The target is a Regulator of ribonuclease activity B domain-containing protein from Sphingomonadales.

Target sequence, possibly a single domain: MTSNPIPSERWNEVWAADLDVIRNLRGNGDNPEIPREIDVSFRGSLDALKRLQSSCENFGFDVQEFIEADEKGEPWLFLVRTQAADEESMRDLTMTYLQIEDSFGVECDGWGCVAQTEKE

Starting nanobody, numbered sequentially along the chain: EVQLVESGGGLVQPGGSLTLSCAASGFTFSIDLMAWYRQAPGKKRELVAGVFSSGYTFYMDSVKGRFTISRDNAKNSVYLQMNSLRAEDTAVYYCAARGKNTYGLRYFYWGQGTLVTVSS

Co-folded model of the target and the binder:
Amino acid sequence: MTSNPIPSERWNEVWAADLDVIRNLRGNGDNPEIPREIDVSFRGSLDALKRLQSSCENFGFDVQEFIEADEKGEPWLFLVRTQAADEESMRDLTMTYLQIEDSFGVECDGWGCVAQTEKE
Amino acid sequence: EVQLVESGGGLVQPGGSLTLSCAASGFTFSIDLMAWYRQAPGKKRELVAGVFSSGYTFYMDSVKGRFTISRDNAKNSVYLQMNSLRAEDTAVYYCAARGKNTYGLRYFYWGQGTLVTVSS
């Protein structure tokens, strides 16, 4: 399976939104060089999420939790990847989850991490 | 800045009870989900319970009947009443909240955690 290139307009929109979250991390005292678990969640059909679940290690993710039905009966997959939160590492995260969206027909439903305030 | 602050952790004997609290501030948008996660030493972070702004709740199986999640939408606060505590409930408990940022993308924001130790 090959993914399409991510359109520049889509990249710019999503990266701007991710930068907003990154600035919030910095405002809470985050040291970007410290590796931490970054949680990324996805919405989609049950079949698409199951395919992503079985393939997520190819993108550097482990499965954190799979909720098969929320309040609306919709499935929700939580993945986790350990990485630093410097700008280059976060650009890679953004690119990666956009590639997942295209390849599996899913929607990233957010990401986050605990701010890391300790030294190196 | 978006900030989540947990409180209420501590040392408790097996069979005891604790109430965790989490206050969210700095959000310029509505919070549709608040949740508690926990991470024990050497284990992956796991979802414990969640509550949507509608009042719908969900729990991991091991805590059903012992833990109760609730929220106060006016205060952007979530609470976890933990009863009949067991040694395996020992963990750092994290508050998480989902909302859309100013660009319309959903994100999970995390607190720094509060330690719960269940030990005789």
């Amino acid at each position: 399976m090959t993914s399409n290139p991510i359109p520049s307009e889509r990249w710019n929109e999503v990266w701007a939104a991710d930068l907003d979250v990154i600035r919030n991390l910095r405002g809470n005292g985050d040291n970007p060089e410290i590796p931490r678990e970054i949680d990324v969640s996805f919405r989609g059909s049950l079949d698409a999420l199951k395919r992503l679940q079985s393939s997520c290690e190819n993108f550097g993710f482990d499965v954190q939790e799979f909720i098969e039905a929320d309040e609306k009966g919709e499935p929700w997959l939580f993945l986790v990847r350990t990485q630093a939160a410097d700008e280059e590492s976060m650009r890679d995260l953004t690119m990666t989850y956009l590639q997942i969206e295209d390849s599996f027909g899913v929607e990233c439903d957010g990401w986050g991490c605990v701010a890391q305030t300790e030294k190196e | 800045e978006v900030q989540l602050v947990e409180s209420g952790g501590g040392l408790v004997q097996p069979g005891g009870s604790l109430t965790l609290s989490c206050a969210a501030s700095g959000f310029t948008f509505s919070i549709d989900l608040m949740a508690w996660y926990r991470q024990a030493p050497g284990k992956k972070r796991e979802l414990v319970a969640g509550v949507f702004s509608s009042g719908y709740t969900f729990y991991m199986d091991s805590v059903k009947g012992r833990f109760t999640i609730s929220r106060d939408n006016a205060k952007n606060s979530v609470y976890l009443q933990m009863n009949s505590l067991r040694a395996e409930d020992t963990a750092v408990y994290y508050c998480a909240a989902r909302g859309k940022n100013t660009y319309g993308l959903r994100y999970f924001y995390w607190g720094q955690g509060t330690l719960v130790t269940v030990s005789s």

All structures and binding outcomes here are computed predictions, and none has been measured in an assay.

## Mutant 1: position 107

With p.Tyr107Ile, the binder is predicted to bind the target less readily. Tyr107, in CDR3, lies against target Ala17, Asp18, Val21 and Trp111, and hydrogen-bonds to the side chain and backbone of Asp18. Isoleucine retains only Val21, and binder Val2, Asn101 and Tyr103 lose contacts too. A short, branched side chain probably cannot cover this surface as a ring does.

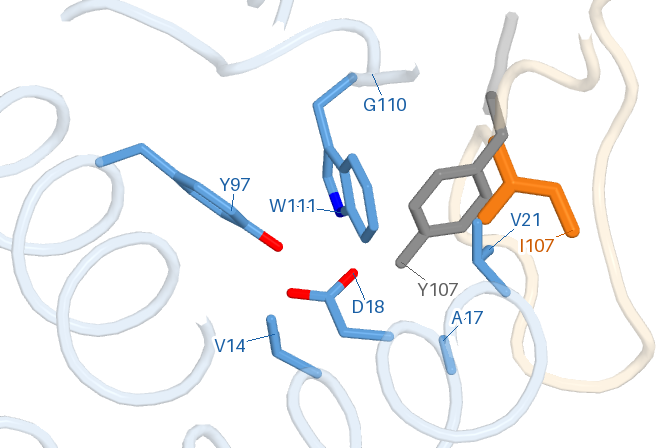
The p.Tyr107Ile edit, old side chain in gray and new in orange, with target Ala17, Asp18, Val21 and Trp111 in blue. The close-ups each come from a single predicted structure, whose polar contacts are dashed; some don't hold up in repeat predictions, and the text doesn't count them.

## Mutant 2: position 54

Taken alone, p.Ser54Asn is expected to bind about as tightly as the running best, still the starting design. This CDR2 serine hydrogen-bonds to target Glu71, whereas asparagine only grazes it. The bond seems to be worth little, perhaps because water can satisfy the glutamate equally well. The edit is not kept.

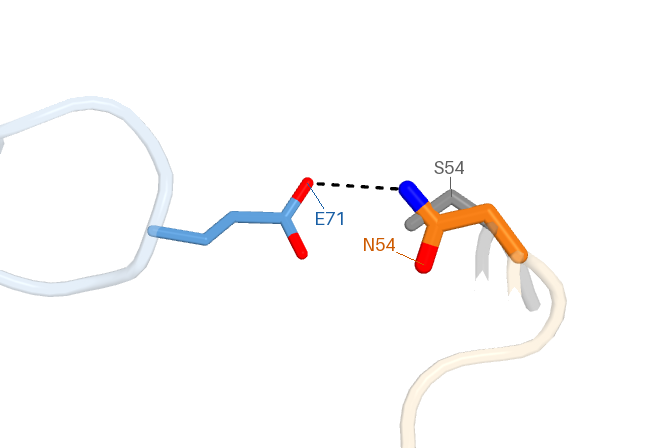
The p.Ser54Asn edit beside target Glu71.

## Mutant 3: position 108

Try p.Phe108Leu, and predicted binding drops. Binder Phe108 rests its ring on target Trp76 and Phe78 while its backbone pairs with that of target Trp111. With leucine, the binder cannot be placed reliably, so there are no new contacts to read. The likely lesson is that this aromatic patch needs a broad, flat partner, and hydrophobicity alone is insufficient.

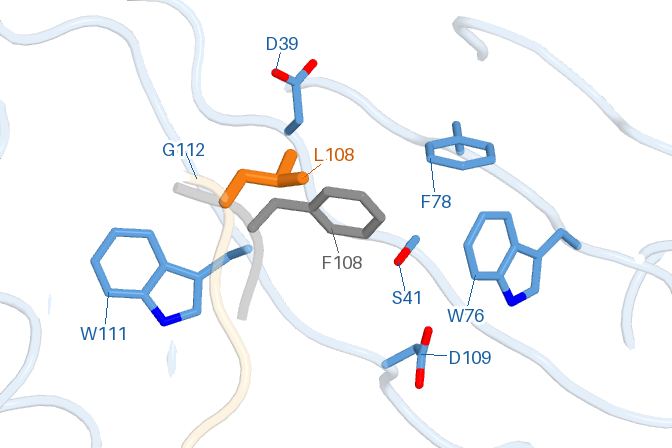
The p.Phe108Leu edit with target Trp76, Phe78 and Trp111.

## Mutant 4: positions 103, 106 and 108

Carrying p.Tyr103Phe/p.Arg106Ala/p.Phe108Val, the binder is modelled as binding less readily. In the running best, Tyr103 covers target Ala16, Ala17 and Asp20, and binder Arg106 forms a salt bridge with target Asp109. The mutant strips a hydroxyl, a positive charge and the Phe108 ring from CDR3 at once. Its placement is uncertain, and the loss cannot be assigned to any one edit.

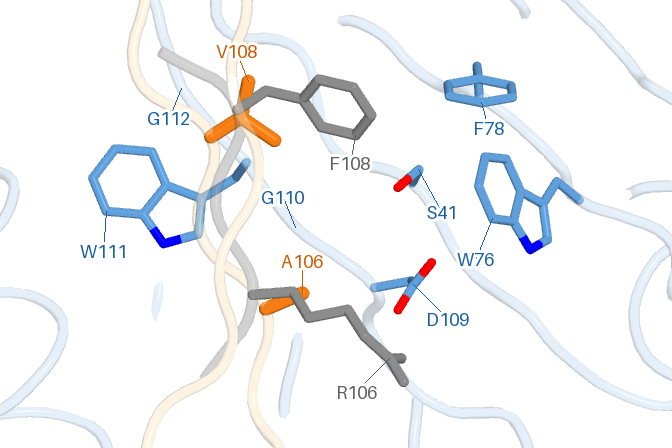
The p.Arg106Ala/p.Phe108Val edits with target Trp76, Phe78, Asp109 and Trp111.

## Mutant 5: positions 57, 105 and 107

The p.Thr57Glu/p.Leu105Gln/p.Tyr107His mutant is predicted to bind more tightly than the running best, and replaces it. Binder position 57, in CDR2, has no lasting contact before or after. Gln105 keeps leucine's contact with target Ala17 but loses Val14. His107 still presents a ring to target Val21 and Trp111, while giving up Ala17 and the hydrogen bonds to Asp18.

Binder Phe108 picks up target Gly110, but the contact changes are mostly losses and do not explain the gain. All three edits carry forward.

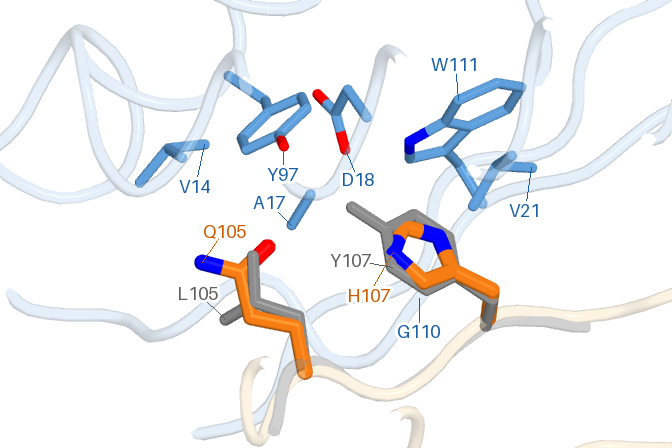
The p.Leu105Gln/p.Tyr107His edits with target Val14, Ala17, Asp18, Val21 and Trp111.

## Mutant 6: positions 33, 106 and 109

With p.Leu33Phe/p.Arg106Phe/p.Tyr109Val, computed binding falls sharply. Beforehand, CDR1's Leu33 touches target Trp76, binder Arg106 pairs with target Asp109, and binder Tyr109 skims target Val21 and Asn24. No dependable complex emerges for the mutant. A lost salt bridge, crowding near the tryptophan and the missing tyrosine are all plausible causes.

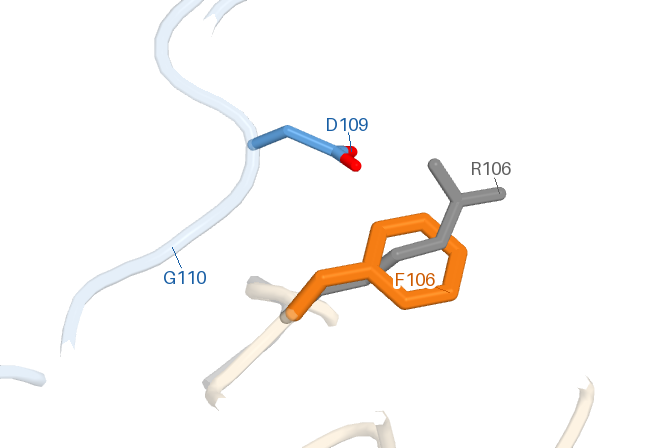
The p.Arg106Phe edit beside target Asp109 and Gly110.

## Mutant 7: position 109

Given p.Tyr109Phe, the binder is predicted to bind far less readily. Only a hydroxyl is removed, from a CDR3 residue that hardly reaches target Val21 and Asn24, yet the binding arrangement becomes uncertain. Such light contacts do not account for the result. The hydroxyl might help hold the loop in shape, though that is conjecture.

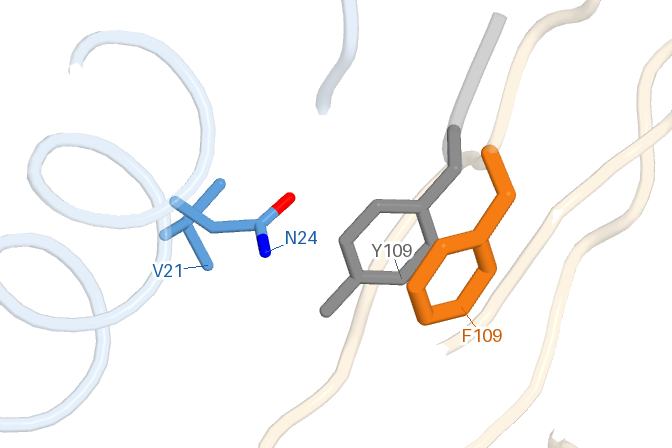
The p.Tyr109Phe edit near target Val21 and Asn24.

## Mutant 8: position 98

On its own, p.Arg98Gly is expected to bind much less tightly than the running best. Arg98, near the start of CDR3, leans on target Trp76 and forms a salt bridge with target Asp109, although it sits close to the target's positively charged Arg43. Glycine holds none of these contacts, and binder Glu1 and Val2 let go of target Asn24, Gly27 and Asn28. Removing the side chain probably leaves a gap and loosens the loop.

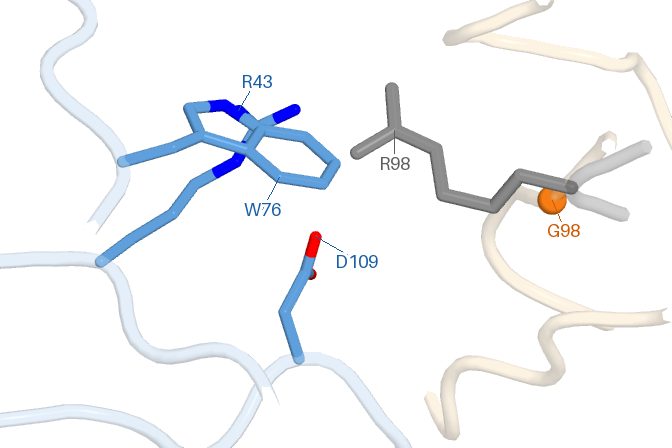
The p.Arg98Gly edit with target Arg43, Trp76 and Asp109.

## Mutant 9: positions 54 and 103

Try p.Ser54Asn/p.Tyr103Val, and modelled binding weakens. Binder Asn54 trades the hydrogen bond to target Glu71 for a glancing contact with Lys72. Binder Val103 just reaches target Glu13, where tyrosine lay across Ala16, Ala17 and Asp20. Since p.Ser54Asn alone is neutral in the starting design, suspicion falls on the loss of the ring against this helix.

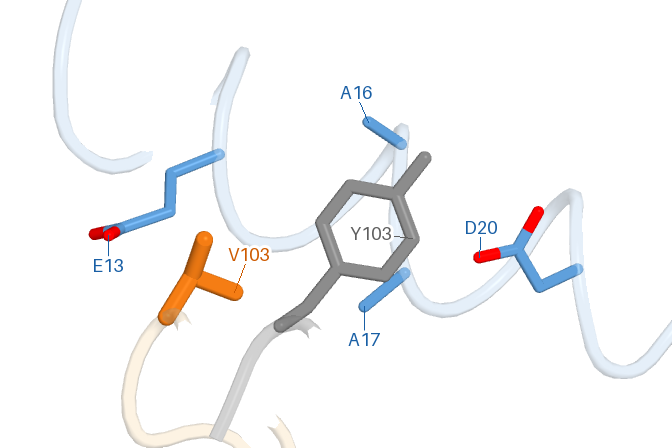
The p.Tyr103Val edit with target Glu13, Ala16, Ala17 and Asp20.

## Mutant 10: position 109

With p.Tyr109Trp, the binder is predicted to engage the target less readily. Tryptophan keeps a faint contact with target Asn24 but none with Val21. Binder Phe52 also comes away from target Glu71, and binder Tyr103 from target Asp20. The larger ring adds no packing of its own and may disturb how the binder sits.

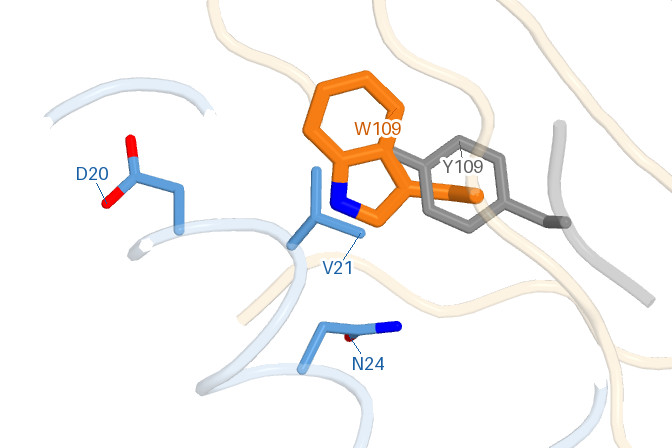
The p.Tyr109Trp edit near target Asp20, Val21 and Asn24.

## Mutant 11: positions 54, 57 and 105

The p.Ser54Thr/p.Glu57Thr/p.Gln105His mutant is expected to bind about as tightly as the running best. Binder Thr54 loses the hydrogen bond to target Glu71, position 57 still makes no steady contact, and His105 reaches target Val14 as well as Ala17. These changes may each be small or may cancel out. None is carried forward.

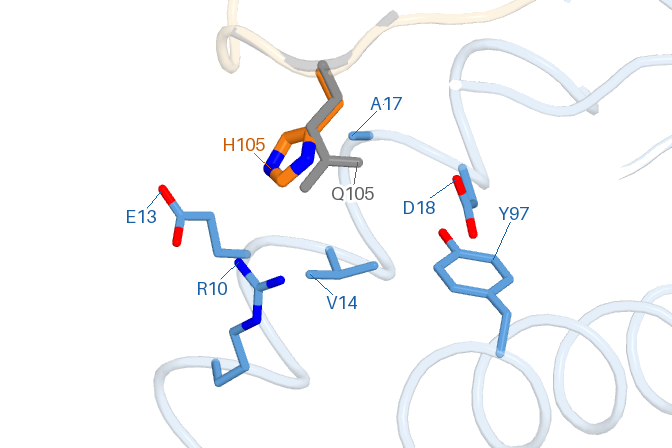
The p.Gln105His edit with target Val14 and Ala17.

## Mutant 12: positions 98 and 106

Introduce p.Arg98Gln/p.Arg106Asn, and predicted binding declines. Binder Gln98 still lies against target Trp76 and Asn106 hydrogen-bonds to target Asp109, but neither can replace the arginines' salt bridges to that aspartate. This suggests that Asp109 prefers a positive partner nearby, although the edits are not separated here.

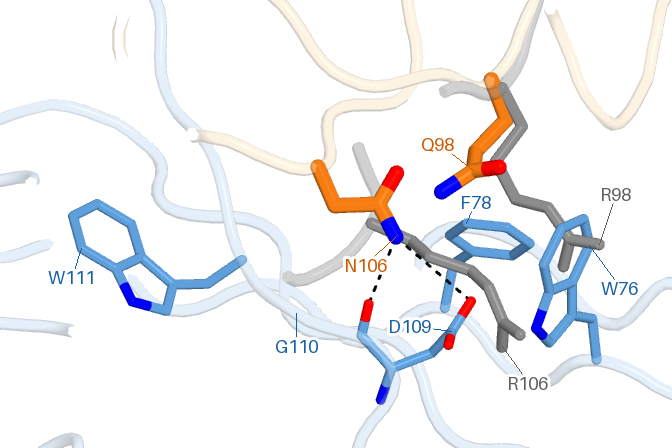
The p.Arg98Gln/p.Arg106Asn edits, with the old binder overlaid on the new pose, near target Trp76, Phe78 and Asp109.

## Mutant 13: positions 98, 105 and 109

Carrying p.Arg98Trp/p.Gln105Phe/p.Tyr109Lys, the binder is computed to bind less readily. It also shifts on the target. Binder Trp98 gives up the salt bridge, contacts target Trp76 and Phe78, and hydrogen-bonds to Ser41. Binder Phe105 leaves target Ala17 for Arg43 and Asp109, while binder Lys109 forms a salt bridge with target Asp39 and touches Cys113 and Val114.

The new contacts look chemically reasonable, but the binder's N-terminus loses its hold on the target helix. Apparently the altered arrangement does not repay what it gives up.

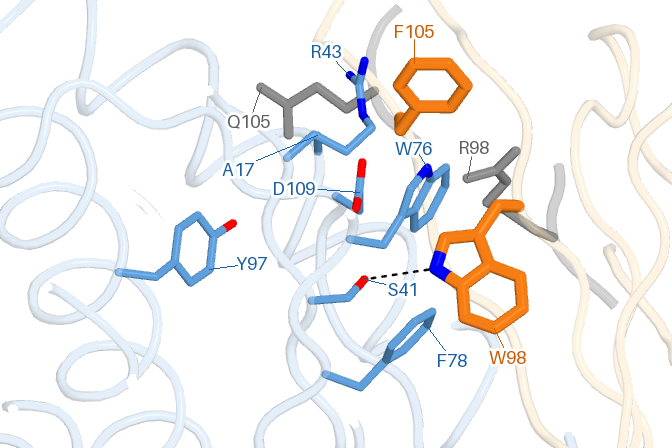
The p.Arg98Trp/p.Gln105Phe edits with target Ser41, Arg43, Trp76, Phe78 and Asp109.

## Mutant 14: positions 105 and 109

The p.Gln105Met/p.Tyr109Thr mutant is predicted to bind less tightly than the running best. Neither new side chain keeps a stable contact, where the old ones met target Ala17 and brushed Val21 and Asn24. Again the binder moves and its N-terminal contacts go. Every mutant so far that replaces binder Tyr109 fares worse, which fits a structural role for that residue.

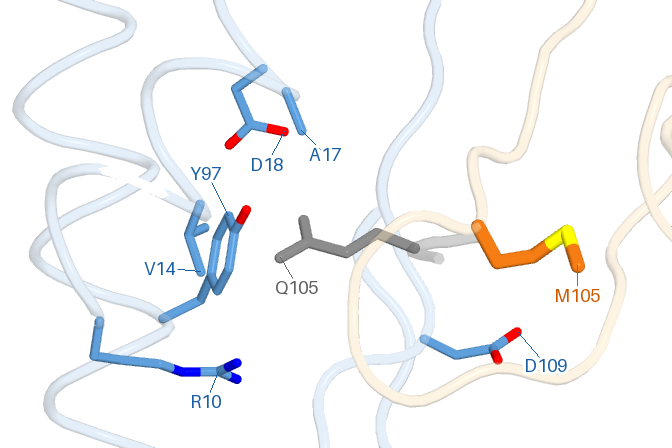
The p.Gln105Met edit with target Val14, Ala17 and Asp18.

## Mutant 15: positions 52, 56 and 105

Try p.Phe52Tyr/p.Tyr56Arg/p.Gln105Tyr, and modelled binding drops steeply. In the running best, CDR2's Phe52 and Tyr56 both rest against target Glu71, and Gln105 against target Ala17. An arginine near a glutamate sounds attractive, but the mutant yields no trustworthy complex in which to check that pairing. Which edit does the damage is unresolved.

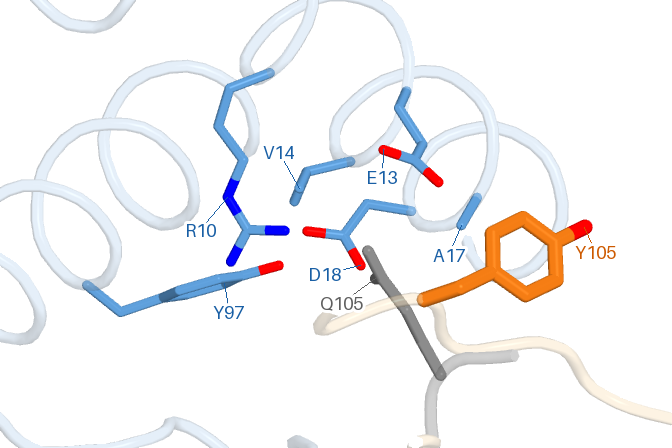
The p.Gln105Tyr edit with target Glu13, Val14, Ala17 and Asp18.

## Mutant 16: position 98

With p.Arg98Leu, the binder is predicted to bind more readily, and this becomes the running best. Leucine keeps the packing against target Trp76, while shedding both the salt bridge to target Asp109 and the charge that faced target Arg43. Binder Arg106 still pairs with Asp109, though it is now near Arg43 itself.

Set beside the glycine result, this suggests that position 98 mainly needs nonpolar bulk against the tryptophan. Arginine's salt bridge may be offset by repulsion and the cost of taking a charge out of water.

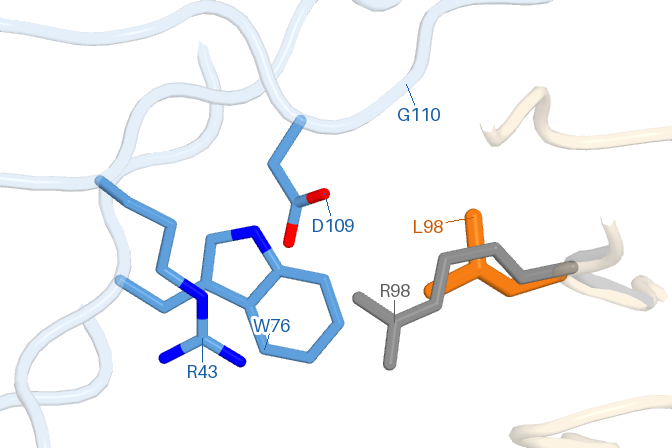
The p.Arg98Leu edit with target Arg43, Trp76 and Asp109.

## Mutant 17: positions 105 and 107

The p.Gln105His/p.His107Tyr mutant is expected to bind more tightly than the running best, and both edits are kept. Binder His105 adds target Val14 to the existing Ala17 contact. The restored Tyr107 gives up a hydrogen bond that histidine now makes to target Trp111, but spans Ala17, Asp18, Val21 and Trp111. It hydrogen-bonds to the Asp18 side chain and to the backbone of Ala17 and Asp18.

Binder Asn101 also gains a hydrogen bond to target Asp20. Fuller coverage of the helix is a likely reason for the gain, with the credit belonging to the pair.

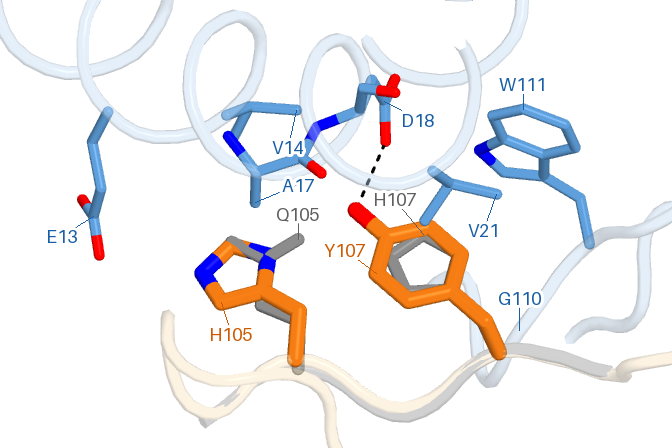
The p.Gln105His/p.His107Tyr edits with target Val14, Ala17, Asp18, Val21 and Trp111.

## Mutant 18: position 52

Introduce p.Phe52Arg, and computed binding falls a long way, so the edit is dropped. Binder Phe52 lies against target Glu71 and Trp76. Arginine keeps only the tryptophan contact and forms no salt bridge with the glutamate. The fit of the phenyl ring seems to matter more here than an opposite charge.

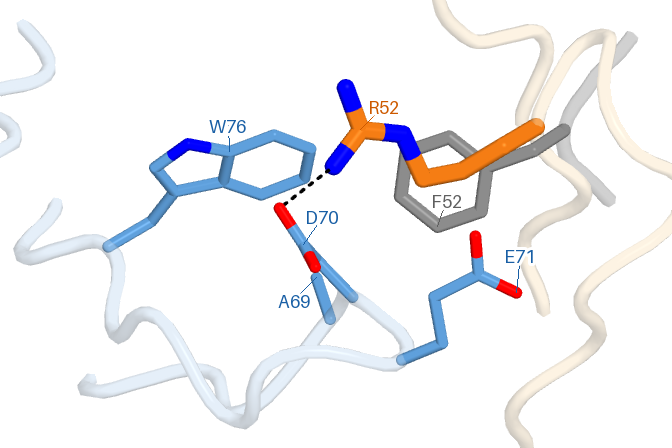
The p.Phe52Arg edit with target Asp70, Glu71 and Trp76.

## The best design and what the target wants

The overall best is mutant 17: EVQLVESGGGLVQPGGSLTLSCAASGFTFSIDLMAWYRQAPGKKRELVAGVFSSGYEFYMDSVKGRFTISRDNAKNSVYLQMNSLRAEDTAVYYCAALGKNTYGHRYFYWGQGTLVTVSS

It differs from the start by p.Thr57Glu/p.Arg98Leu/p.Leu105His and is predicted to bind far better, with a confidently modelled interface. Binder Glu57 comes along without a steady contact or a demonstrated benefit of its own.

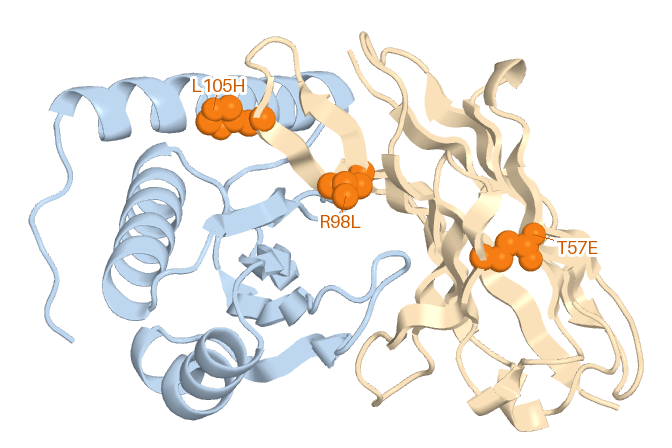
The final complex, target in pale blue and binder in pale orange, with the p.Thr57Glu/p.Arg98Leu/p.Leu105His side chains as orange spheres.

The predictions favor a CDR3 that covers both the target's helix and its neighboring strands. Along the helix from Val14 to Val21, that means rings on the binder: Tyr103, His105 and Tyr107, with histidine also workable at 107. On the strands, they favor binder Phe108 against target Trp76 and Phe78, a moderately sized nonpolar residue such as Leu98 against Trp76, and probably a positive charge at binder 106 for target Asp109.

Around this core, the favored binder keeps Phe52 against target Glu71 and Trp76, its framework Trp110 against target Gly112 to Val114, and its N-terminus near target Asn24 to Asn28. It also keeps Tyr109, however lightly that residue touches the target, whereas the hydrogen bond from binder Ser54 appears dispensable.

The predictions argue against swapping the binder's interface rings for aliphatic side chains, putting glycine at 98 or arginine at 52, and leaving target Asp109 without a charged partner.